# Changes to an antibody Fv against a Rhabditida adaptin-like domain

The target was a clathrin/coatomer adaptor adaptin-like N-terminal domain-containing protein from Rhabditida.

Target sequence, possibly a single domain: MVVYEAASAIVALPNTTPAELAPAISVLQLFCSSPKAALRFAAVRTLNKVSMKHPNAVMSCNVDLEKLITDSNRSIATLAITTLLKTGAESSVERLMKQISTFVSEISDEFKFEIAF

Starting Fv, numbered sequentially along each chain: VH: EVQLQESGPSLVKPSQTLSLTCSVTGDSITLAYRSWIRKFPGNKLEYMGYIYYYGKIEYHPSLKSRISITRDTSKNQHYLQLSSVTTEDTATYYCANTVSPYWGEGTLVTVSA VL: DIVLTQSPATLSVTPGDSVSLSCRASQSIYNYVHWYQQKSHESPRLLIKYINQLESGIPSRFSGSGSGTDFTLSINSVETEDFGMYFCQQHLLDPTTFGGGTKLEIK

A model of the two together, with the target as the first chain:
């Protein structure tokens, strides 16, 4: 938990560079596979925020995010999908499009806006 | 199964605009960064820039005043325009996805009078 | 811009030799380094991403190692089909940059 809080704080700093973000991204990547849904959610939500400005830094997490698109928690799966739309999921596009198609009617209006972008 | 193919003129005169098209076939590429890379004589690679799904664009700083990358998602194509070319722009031009096994075959563009 | 320095510029070997190609970054790029092969008259081919992740369909004689600023592509028992150019690429900081390449050629 403390390590997550440190990574989250680094990500929240204004004007961070991708090089400054890389170690924090590595920490968040570890939490993407946590058995606790709260930690997975916090990690993928933070990665989603970072991917708006720094998609290259987050792209290293694509394998982990692709596993999360089938997460039983709908919020985690939605955030994983919308994050992958920002970073690019070249090797799994067919699978991602199928999952998007399945979840479109269940995604909140807020997340539908993120997918459109 | 994914294929990228560059097309356009192989000879361009100095001061003109170089225009290339990348056509993408296959079902899997809709979410990739649409990139242009060129290889100079002497085997030097230069990443020229990209356009991404939600309109994010990044250009190499040395090209910023002369380059335009655009796309037409309905045709599954993206385009490179490089204005005010000189003989130093002679290169093989590739379209590719960022950090990707999928590159086009490349097209040699010669800039000469 | 992040400069990637590849060495040696040319490496002459006999098939069956094992070789190592170096890529050094001007600042830390963590694990955001990728390796490409380009044979004569072909497009670049992605071999390895993120230091050591072998791309699908690439022979296991290729491997990658390193950290931070120093990275190595290794080829165990070079085959005749392996001769050509090898490039490293960083994709952490814009603009994305490539190394100058190493030419692997037959002795």
């Amino acid at each position: 938990m403390v390590v997550y809080e440190a990574a989250s704080a680094i990500v929240a700093l204004p004007n961070t560079t991708p090089a400054e973000l890389a170690p924090a991204i590595s920490v968040l990547q570890l939490f993407c596979s946590s058995p606790k849904a709260a930690l997975r959610f916090a990690a993928v939500r933070t990665l989603n925020k970072v991917s708006m400005k720094h998609p290259n830094a987050v792209m290293s997490c694509n394998v982990d995010l692709e596993k999360l698109i089938t997460d039983s928690n709908r919020s985690i799966a939605t955030l994983a999908i919308t994050t992958l739309l920002k970073t690019g999921a070249e090797s799994s596009v067919e699978r991602l499009m199928k999952q998007i198609s399945t979840f479109v009617s269940e995604i909140s209006d807020e997340f539908k806006f993120e997918i459109a972008f | 199964e994914v294929q990228l193919q560059e097309s356009g003129p192989s000879l361009v005169k100095p001061s003109q605009t170089l225009s290339l098209t990348c056509s993408v076939t296959g079902d899997s590429i809709t979410l990739a960064y649409r990139s242009w890379i060129r290889k100079f004589p002497g085997n030097k690679l230069e990443y020229m820039g990209y356009i991404y799904y939600y309109g994010k664009i990044e250009y190499h700083p040395s090209l910023k005043s002369r380059i335009s990358i655009t796309r037409d998602t309905s045709k599954n194509q993206h385009y490179l325009q490089l204005s005010s070319v000189t003989t130093e722009d002679t290169a093989t031009y590739y379209c590719a996805n960022t950090v990707s096994p999928y590159w086009g075959e490349g097209t040699l563009v010669t800039v000469s009078a | 811009d992040i400069v990637l320095t590849q060495s040696p510029a040319t490496l002459s070997v006999t098939p069956g030799d094992s070789v190592s190609l170096s890529c050094r970054a001007s600042q830390s790029i963590y694990n955001y380094v990728h390796w490409y092969q380009q044979k004569s008259h072909e497009s670049p081919r992605l071999l390895i991403k993120y230091i050591n992740q072998l791309e699908s369909g690439i022979p296991s004689r290729f491997s990658g190692s390193g950290s931070g600023t120093d990275f190595t592509l290794s080829i165990n028992s070079v085959e005749t089909e392996d001769f050509g150019m090898y490039f490293c690429q960083q994709h952490l900081l814009d603009p994305t940059t490539f190394g100058g390449g190493t030419k692997l050629e037959i002795k």

All structures and outcomes described here were predicted by computation, and none was measured.

Trial 1. With VH Tyr33Asp, in CDR-H1, predicted engagement with the target was severely impaired. The tyrosine had rested against target Pro55, Met59 and Thr87 and hydrogen-bonded to the Lys86 backbone. The aspartate variant could not be placed reliably, but a short acid would probably neither cover that surface nor donate that bond.

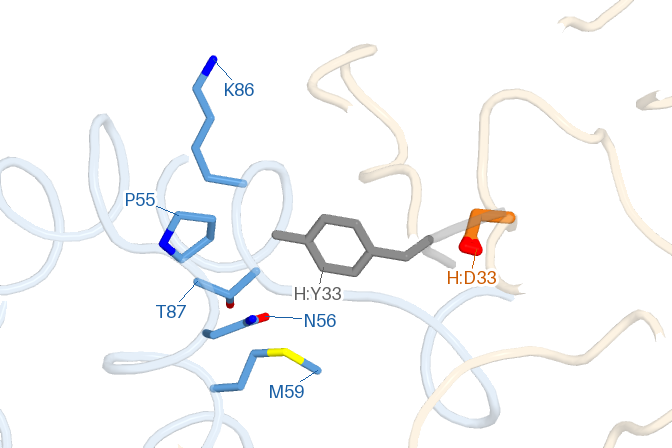
VH Tyr33Asp near target Pro55, Met59 and Lys86, with the old side chain gray, the new one orange and target residues blue. In every panel, a dashed line is a polar contact in that particular model; the text follows the consensus of the predictions, so the two can differ.

Trial 2. According to the model, VL Tyr32Arg, in CDR-L1, greatly decreased binding. The tyrosine had lain against target Ala57 and Ser60, hydrogen-bonding to Ser60 and the Ala57 backbone. Arginine gave no trustworthy complex. Presumably a flexible, charged chain could not replace a rigid ring that both covered these small residues and positioned a hydroxyl.

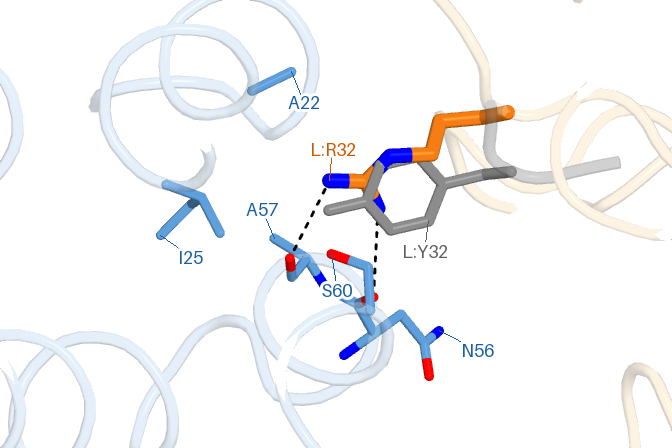
VL Tyr32Arg beside target Ala57 and Ser60.

Trial 3. VH Tyr33Arg improved predicted affinity and became the incumbent. Arginine kept the contact with target Pro55 and hydrogen-bonded to Asn56, giving up the tyrosine's contacts with Met59, Lys86 and Thr87. VH Tyr52 also stopped leaning on target Lys86. A long hydrogen-bond donor apparently served this site better than a ring.

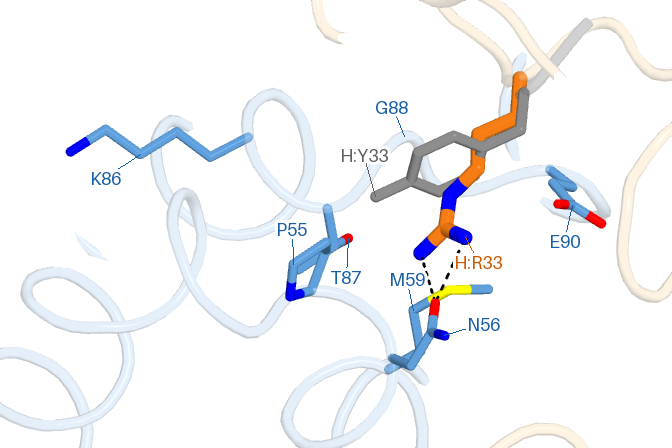
VH Tyr33Arg among target Pro55, Asn56, Met59 and Thr87.

Trial 4. VH Tyr53Phe, in CDR-H2, was predicted to bind more loosely than the incumbent and was dropped. The tyrosine had no persistent target contact in the incumbent, whereas phenylalanine met target Leu85. However, VH Arg33 lost target Pro55, which may have outweighed the new hydrophobic contact.

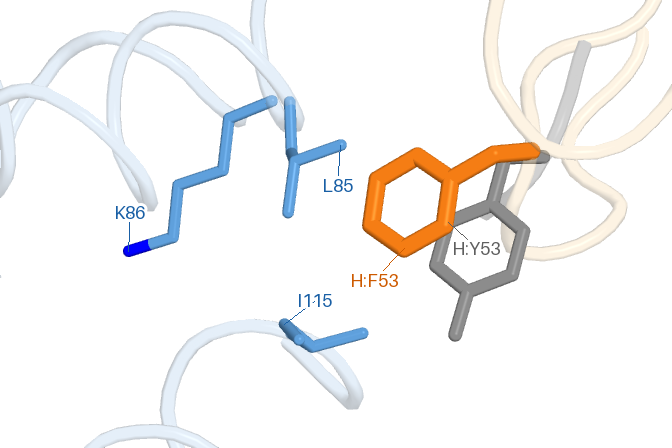
VH Tyr53Phe near target Leu85 and Lys86.

Trial 5. Taking on VH Ala32Gly, in CDR-H1, impaired predicted engagement, so alanine stayed. Both residues only grazed target Gly88 and Glu90. VH Tyr52 gained target Pro55 and Thr87, while VH Arg33 lost Pro55. Glycine may have made the backbone beside the arginine too flexible.

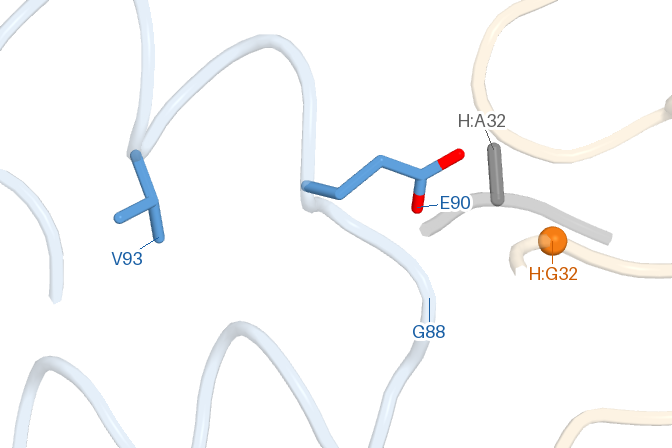
VH Ala32Gly near target Gly88 and Glu90.

Trial 6. In the model, VL Tyr30Phe, in CDR-L1, left binding essentially unaffected, and the incumbent stood. Phenylalanine covered target Ala19, Ala22 and Pro23 as tyrosine had, losing only a hydrogen bond to the Ala19 backbone. On this nonpolar stretch of helix, the ring seemed to matter more than the hydroxyl.

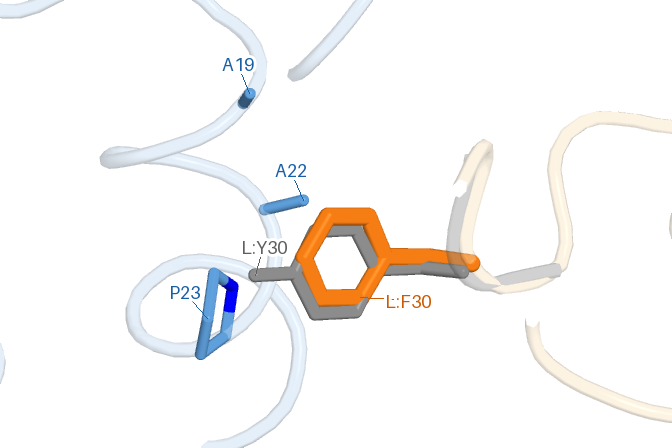
VL Tyr30Phe against target Ala19, Ala22 and Pro23.

Trial 7. VH Ser28Asp with VH Arg33Ser, both in CDR-H1, sharply weakened predicted affinity and was discarded. Ser28 had made no lasting contact, while Arg33 had engaged target Pro55 and Asn56. The variant's placement was too uncertain to read. Losing the arginine's reach would fit the aspartate result at position 33, but the two changes were not separated.

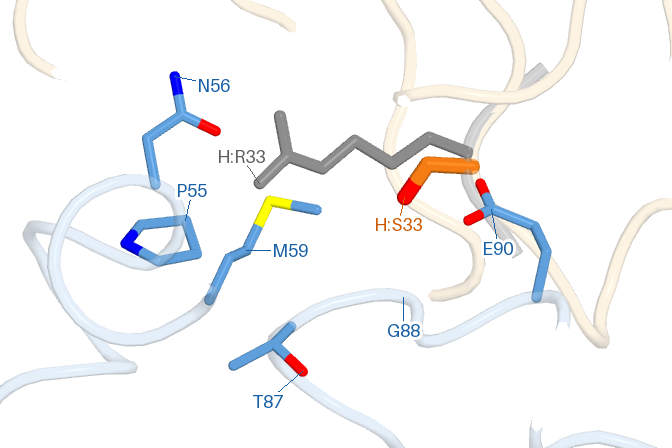
VH Arg33Ser near target Pro55 and Asn56.

Trial 8. VH Ser100Asn in CDR-H3 with VL Leu93Glu in CDR-L3 was expected to bind more tightly than the incumbent, and both changes were carried forward. Asn100 settled against target Glu90, which the shorter serine had only brushed. Glu93 retained the leucine's contact with target Pro18, plausibly through its aliphatic stem. VH Tyr54 gained a hydrogen bond to the target Lys86 backbone, and VL Leu92 exchanged target Ala22 for Ala19. Neither change could be credited alone.

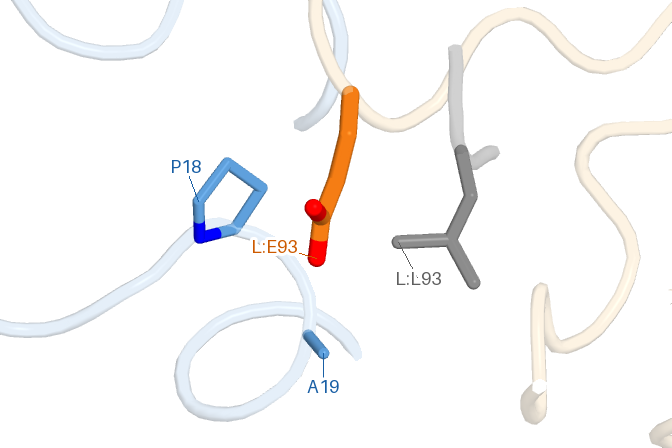
VL Leu93Glu beside target Pro18 and Ala19.

Trial 9. With VL Leu92Ala, in CDR-L3, predicted engagement fell steeply, so leucine stayed. It had bridged target Pro18, Ala19 and Ala57, whereas alanine scarcely reached Pro18, probably leaving a hydrophobic gap. VL Tyr30 shifted its hydrogen bond from the target Ala19 backbone to Ser26, and VH Tyr54 lost target Met52 and its bond to the Lys86 backbone.

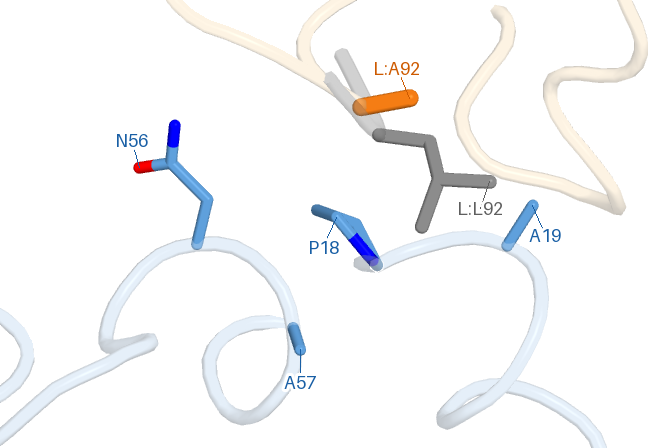
VL Leu92Ala near target Pro18, Ala19 and Ala57.

Trial 10. By the model's account, VL Thr96Met, in CDR-L3, greatly decreased binding and was not kept. Threonine had no consistent target contact, and methionine just skimmed target Asn56. VL His91 lost its hydrogen bond to Asn56, suggesting that the longer chain crowded this polar site. VH Val99 took over target Gly88 from VH Arg33, and VH Leu31 lost target Leu85.

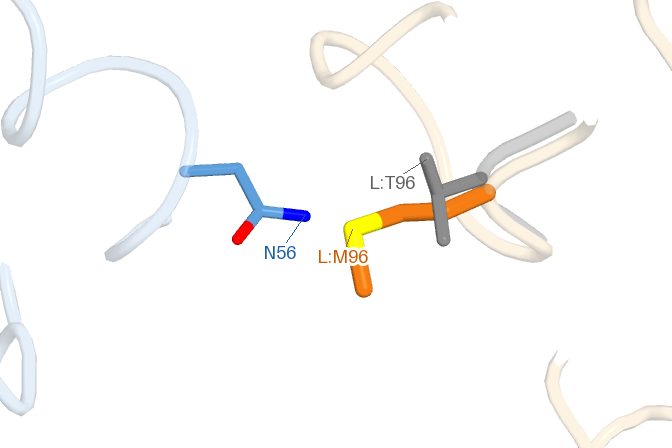
VL Thr96Met beside target Asn56.

Trial 11. VH Ala32Ile left predicted affinity about where it was and was not adopted. Alanine had by now come against target Glu90, whereas isoleucine reached Leu85, Gly88, Ser91, Ser92 and Val93. VH Thr30 and Tyr53 gained target Val93, with Thr30 also forming a main-chain hydrogen bond to it, but VH Leu31 lost target Leu85. The isoleucine may largely have taken over its neighbour's job.

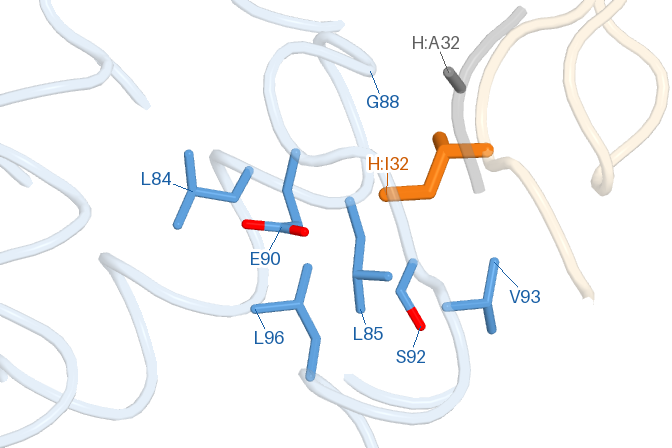
VH Ala32Ile among target Leu85, Gly88, Glu90 and Val93.

Trial 12. VL Ile29Val, in CDR-L1, was predicted to bind more tightly and became the incumbent. Neither residue contacted the target steadily, and the differences appeared in the other chain. VH Thr30 gained target Glu90, and VH Leu31 gained target Leu84 and a main-chain hydrogen bond to Ala89. VH Arg33 let go of target Gly88, and VH Tyr54 lost its bond to the target Lys86 backbone. The contacts did not explain how trimming a methyl group acted at such a distance.

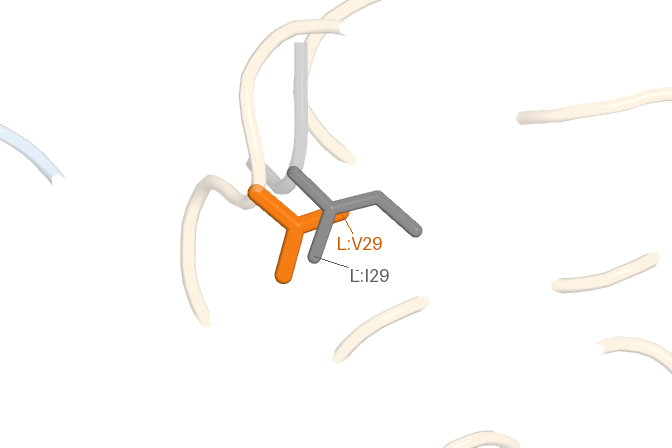
VL Ile29Val, with no target residue close enough to be drawn.

Trial 13. Taking on VL Tyr50Thr, in CDR-L2, severely impaired predicted engagement, and the incumbent remained. Tyrosine had leaned on target Ser60, and the threonine variant had no dependable binding orientation. Threonine kept a hydroxyl but probably lacked the reach to substitute.

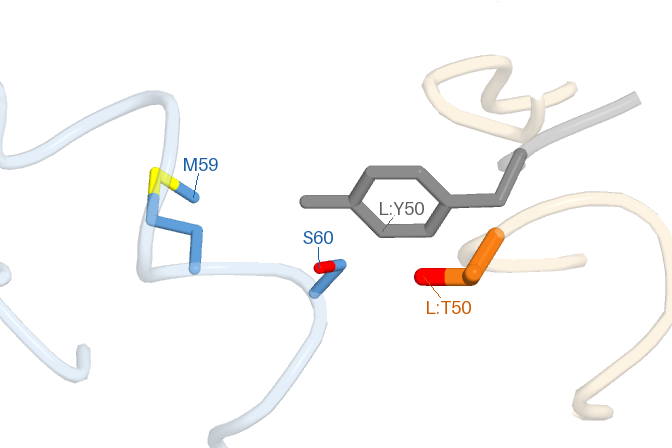
VL Tyr50Thr near target Met59 and Ser60.

Trial 14. In the model, the reversion VH Arg33Tyr decreased binding, so arginine stayed. It had been hydrogen-bonding to target Asn56 and the Thr87 backbone, while tyrosine offered only contact with Met59. VL His91 lost its bond to target Asn56, VH Leu31 lost target Val93, and VH Tyr54 lost target Met52. The preference for arginine thus held in a second background.

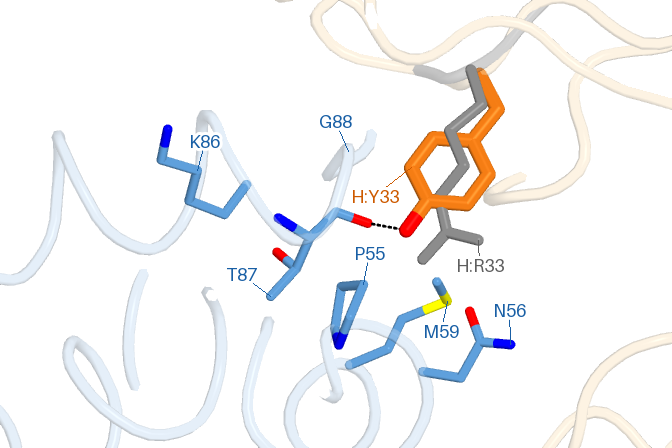
VH Arg33Tyr near target Asn56, Met59 and Thr87.

Trial 15. VL Tyr50Phe sharply weakened predicted affinity and was set aside. Phenylalanine kept target Ser60 and added Met59, while VH Asn97 gained target Glu90 and VL Tyr30 gained target Ala19. However, VH Ile29 lost its main-chain bond to target Val93, and VH Thr30 lost target Glu90 and Ser91. Given the threonine result, both ring and hydroxyl seemed necessary, though the contacts showed no bond from that hydroxyl to the target.

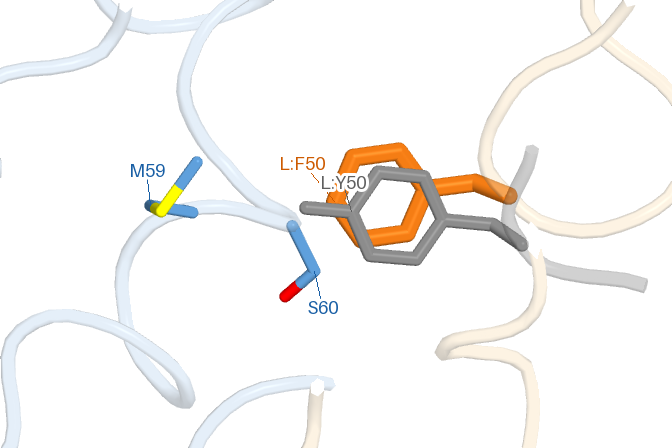
VL Tyr50Phe beside target Met59 and Ser60.

Trial 16. VH Leu31Phe with VH Ala32Gly, both in CDR-H1, was expected to bind more loosely than the incumbent and was dropped. Leucine had nestled among target Leu84, Leu85, Val93 and Leu96, while phenylalanine retained only Leu85 and Val93. Glycine merely grazed target Gly88 and Glu90. The loop's main-chain bonds to target Ala89, Ser91 and Val93 disappeared, despite new bonds from VH Arg33 and Tyr52 to the target Gly88 and Lys86 backbones. Glycine alone had already been unfavorable, so the phenylalanine's share remained uncertain.

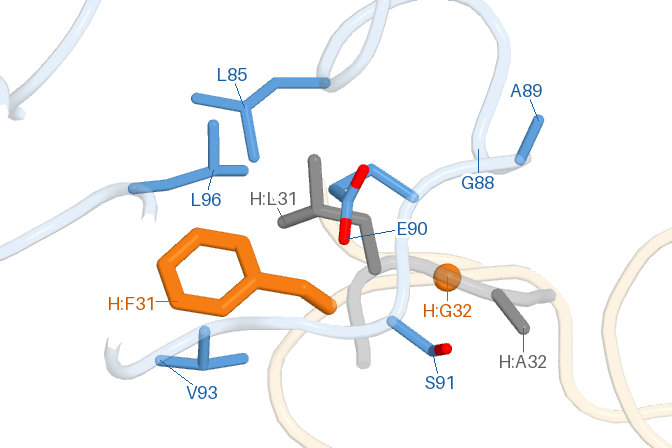
VH Leu31Phe and Ala32Gly near target Leu85, Ala89, Val93 and Leu96.

The best design was the one from trial 12, carrying VH Tyr33Arg and Ser100Asn with VL Ile29Val and Leu93Glu. It had a confidently modelled interface and was predicted to bind far better than the start.

Final Fv: VH: EVQLQESGPSLVKPSQTLSLTCSVTGDSITLARRSWIRKFPGNKLEYMGYIYYYGKIEYHPSLKSRISITRDTSKNQHYLQLSSVTTEDTATYYCANTVNPYWGEGTLVTVSA VL: DIVLTQSPATLSVTPGDSVSLSCRASQSVYNYVHWYQQKSHESPRLLIKYINQLESGIPSRFSGSGSGTDFTLSINSVETEDFGMYFCQQHLEDPTTFGGGTKLEIK

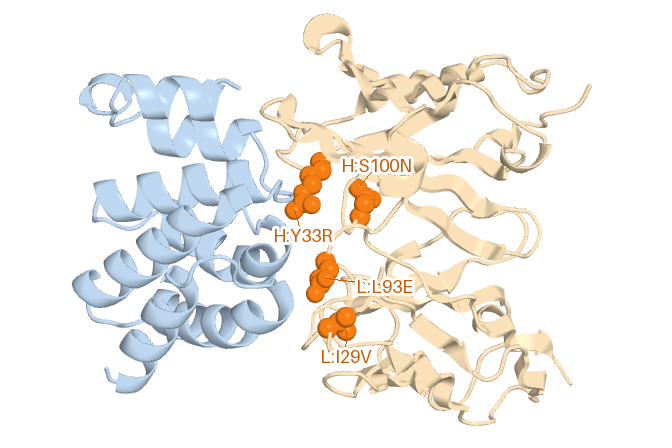
The final complex, with the target pale blue, the binder pale orange and side chains that differ from the start as orange spheres.

The predictions favored a long donor, arginine, at VH 33, joining VL His91 and Asp94 in hydrogen-bonding to target Asn56. They favored leucine at VL 92 across target Pro18, Ala19 and Ala57, tyrosines at VL 32 and 50 around target Ser60, and either tyrosine or phenylalanine at VL 30. In the best model, VH Leu31 filled the hydrophobic patch around target Leu85 and Val93, while CDR-H1 paired with the target backbone from Ala89 to Val93. VL Val29 and the combination of VH Asn100 with VL Glu93 were also preferred, for less clear reasons. The predictions argued against short side chains at VH 33 or VL 92, glycine at VH 32, phenylalanine at VH 53, arginine at VL 32, methionine at VL 96, and removing either the ring or the hydroxyl of VL Tyr50.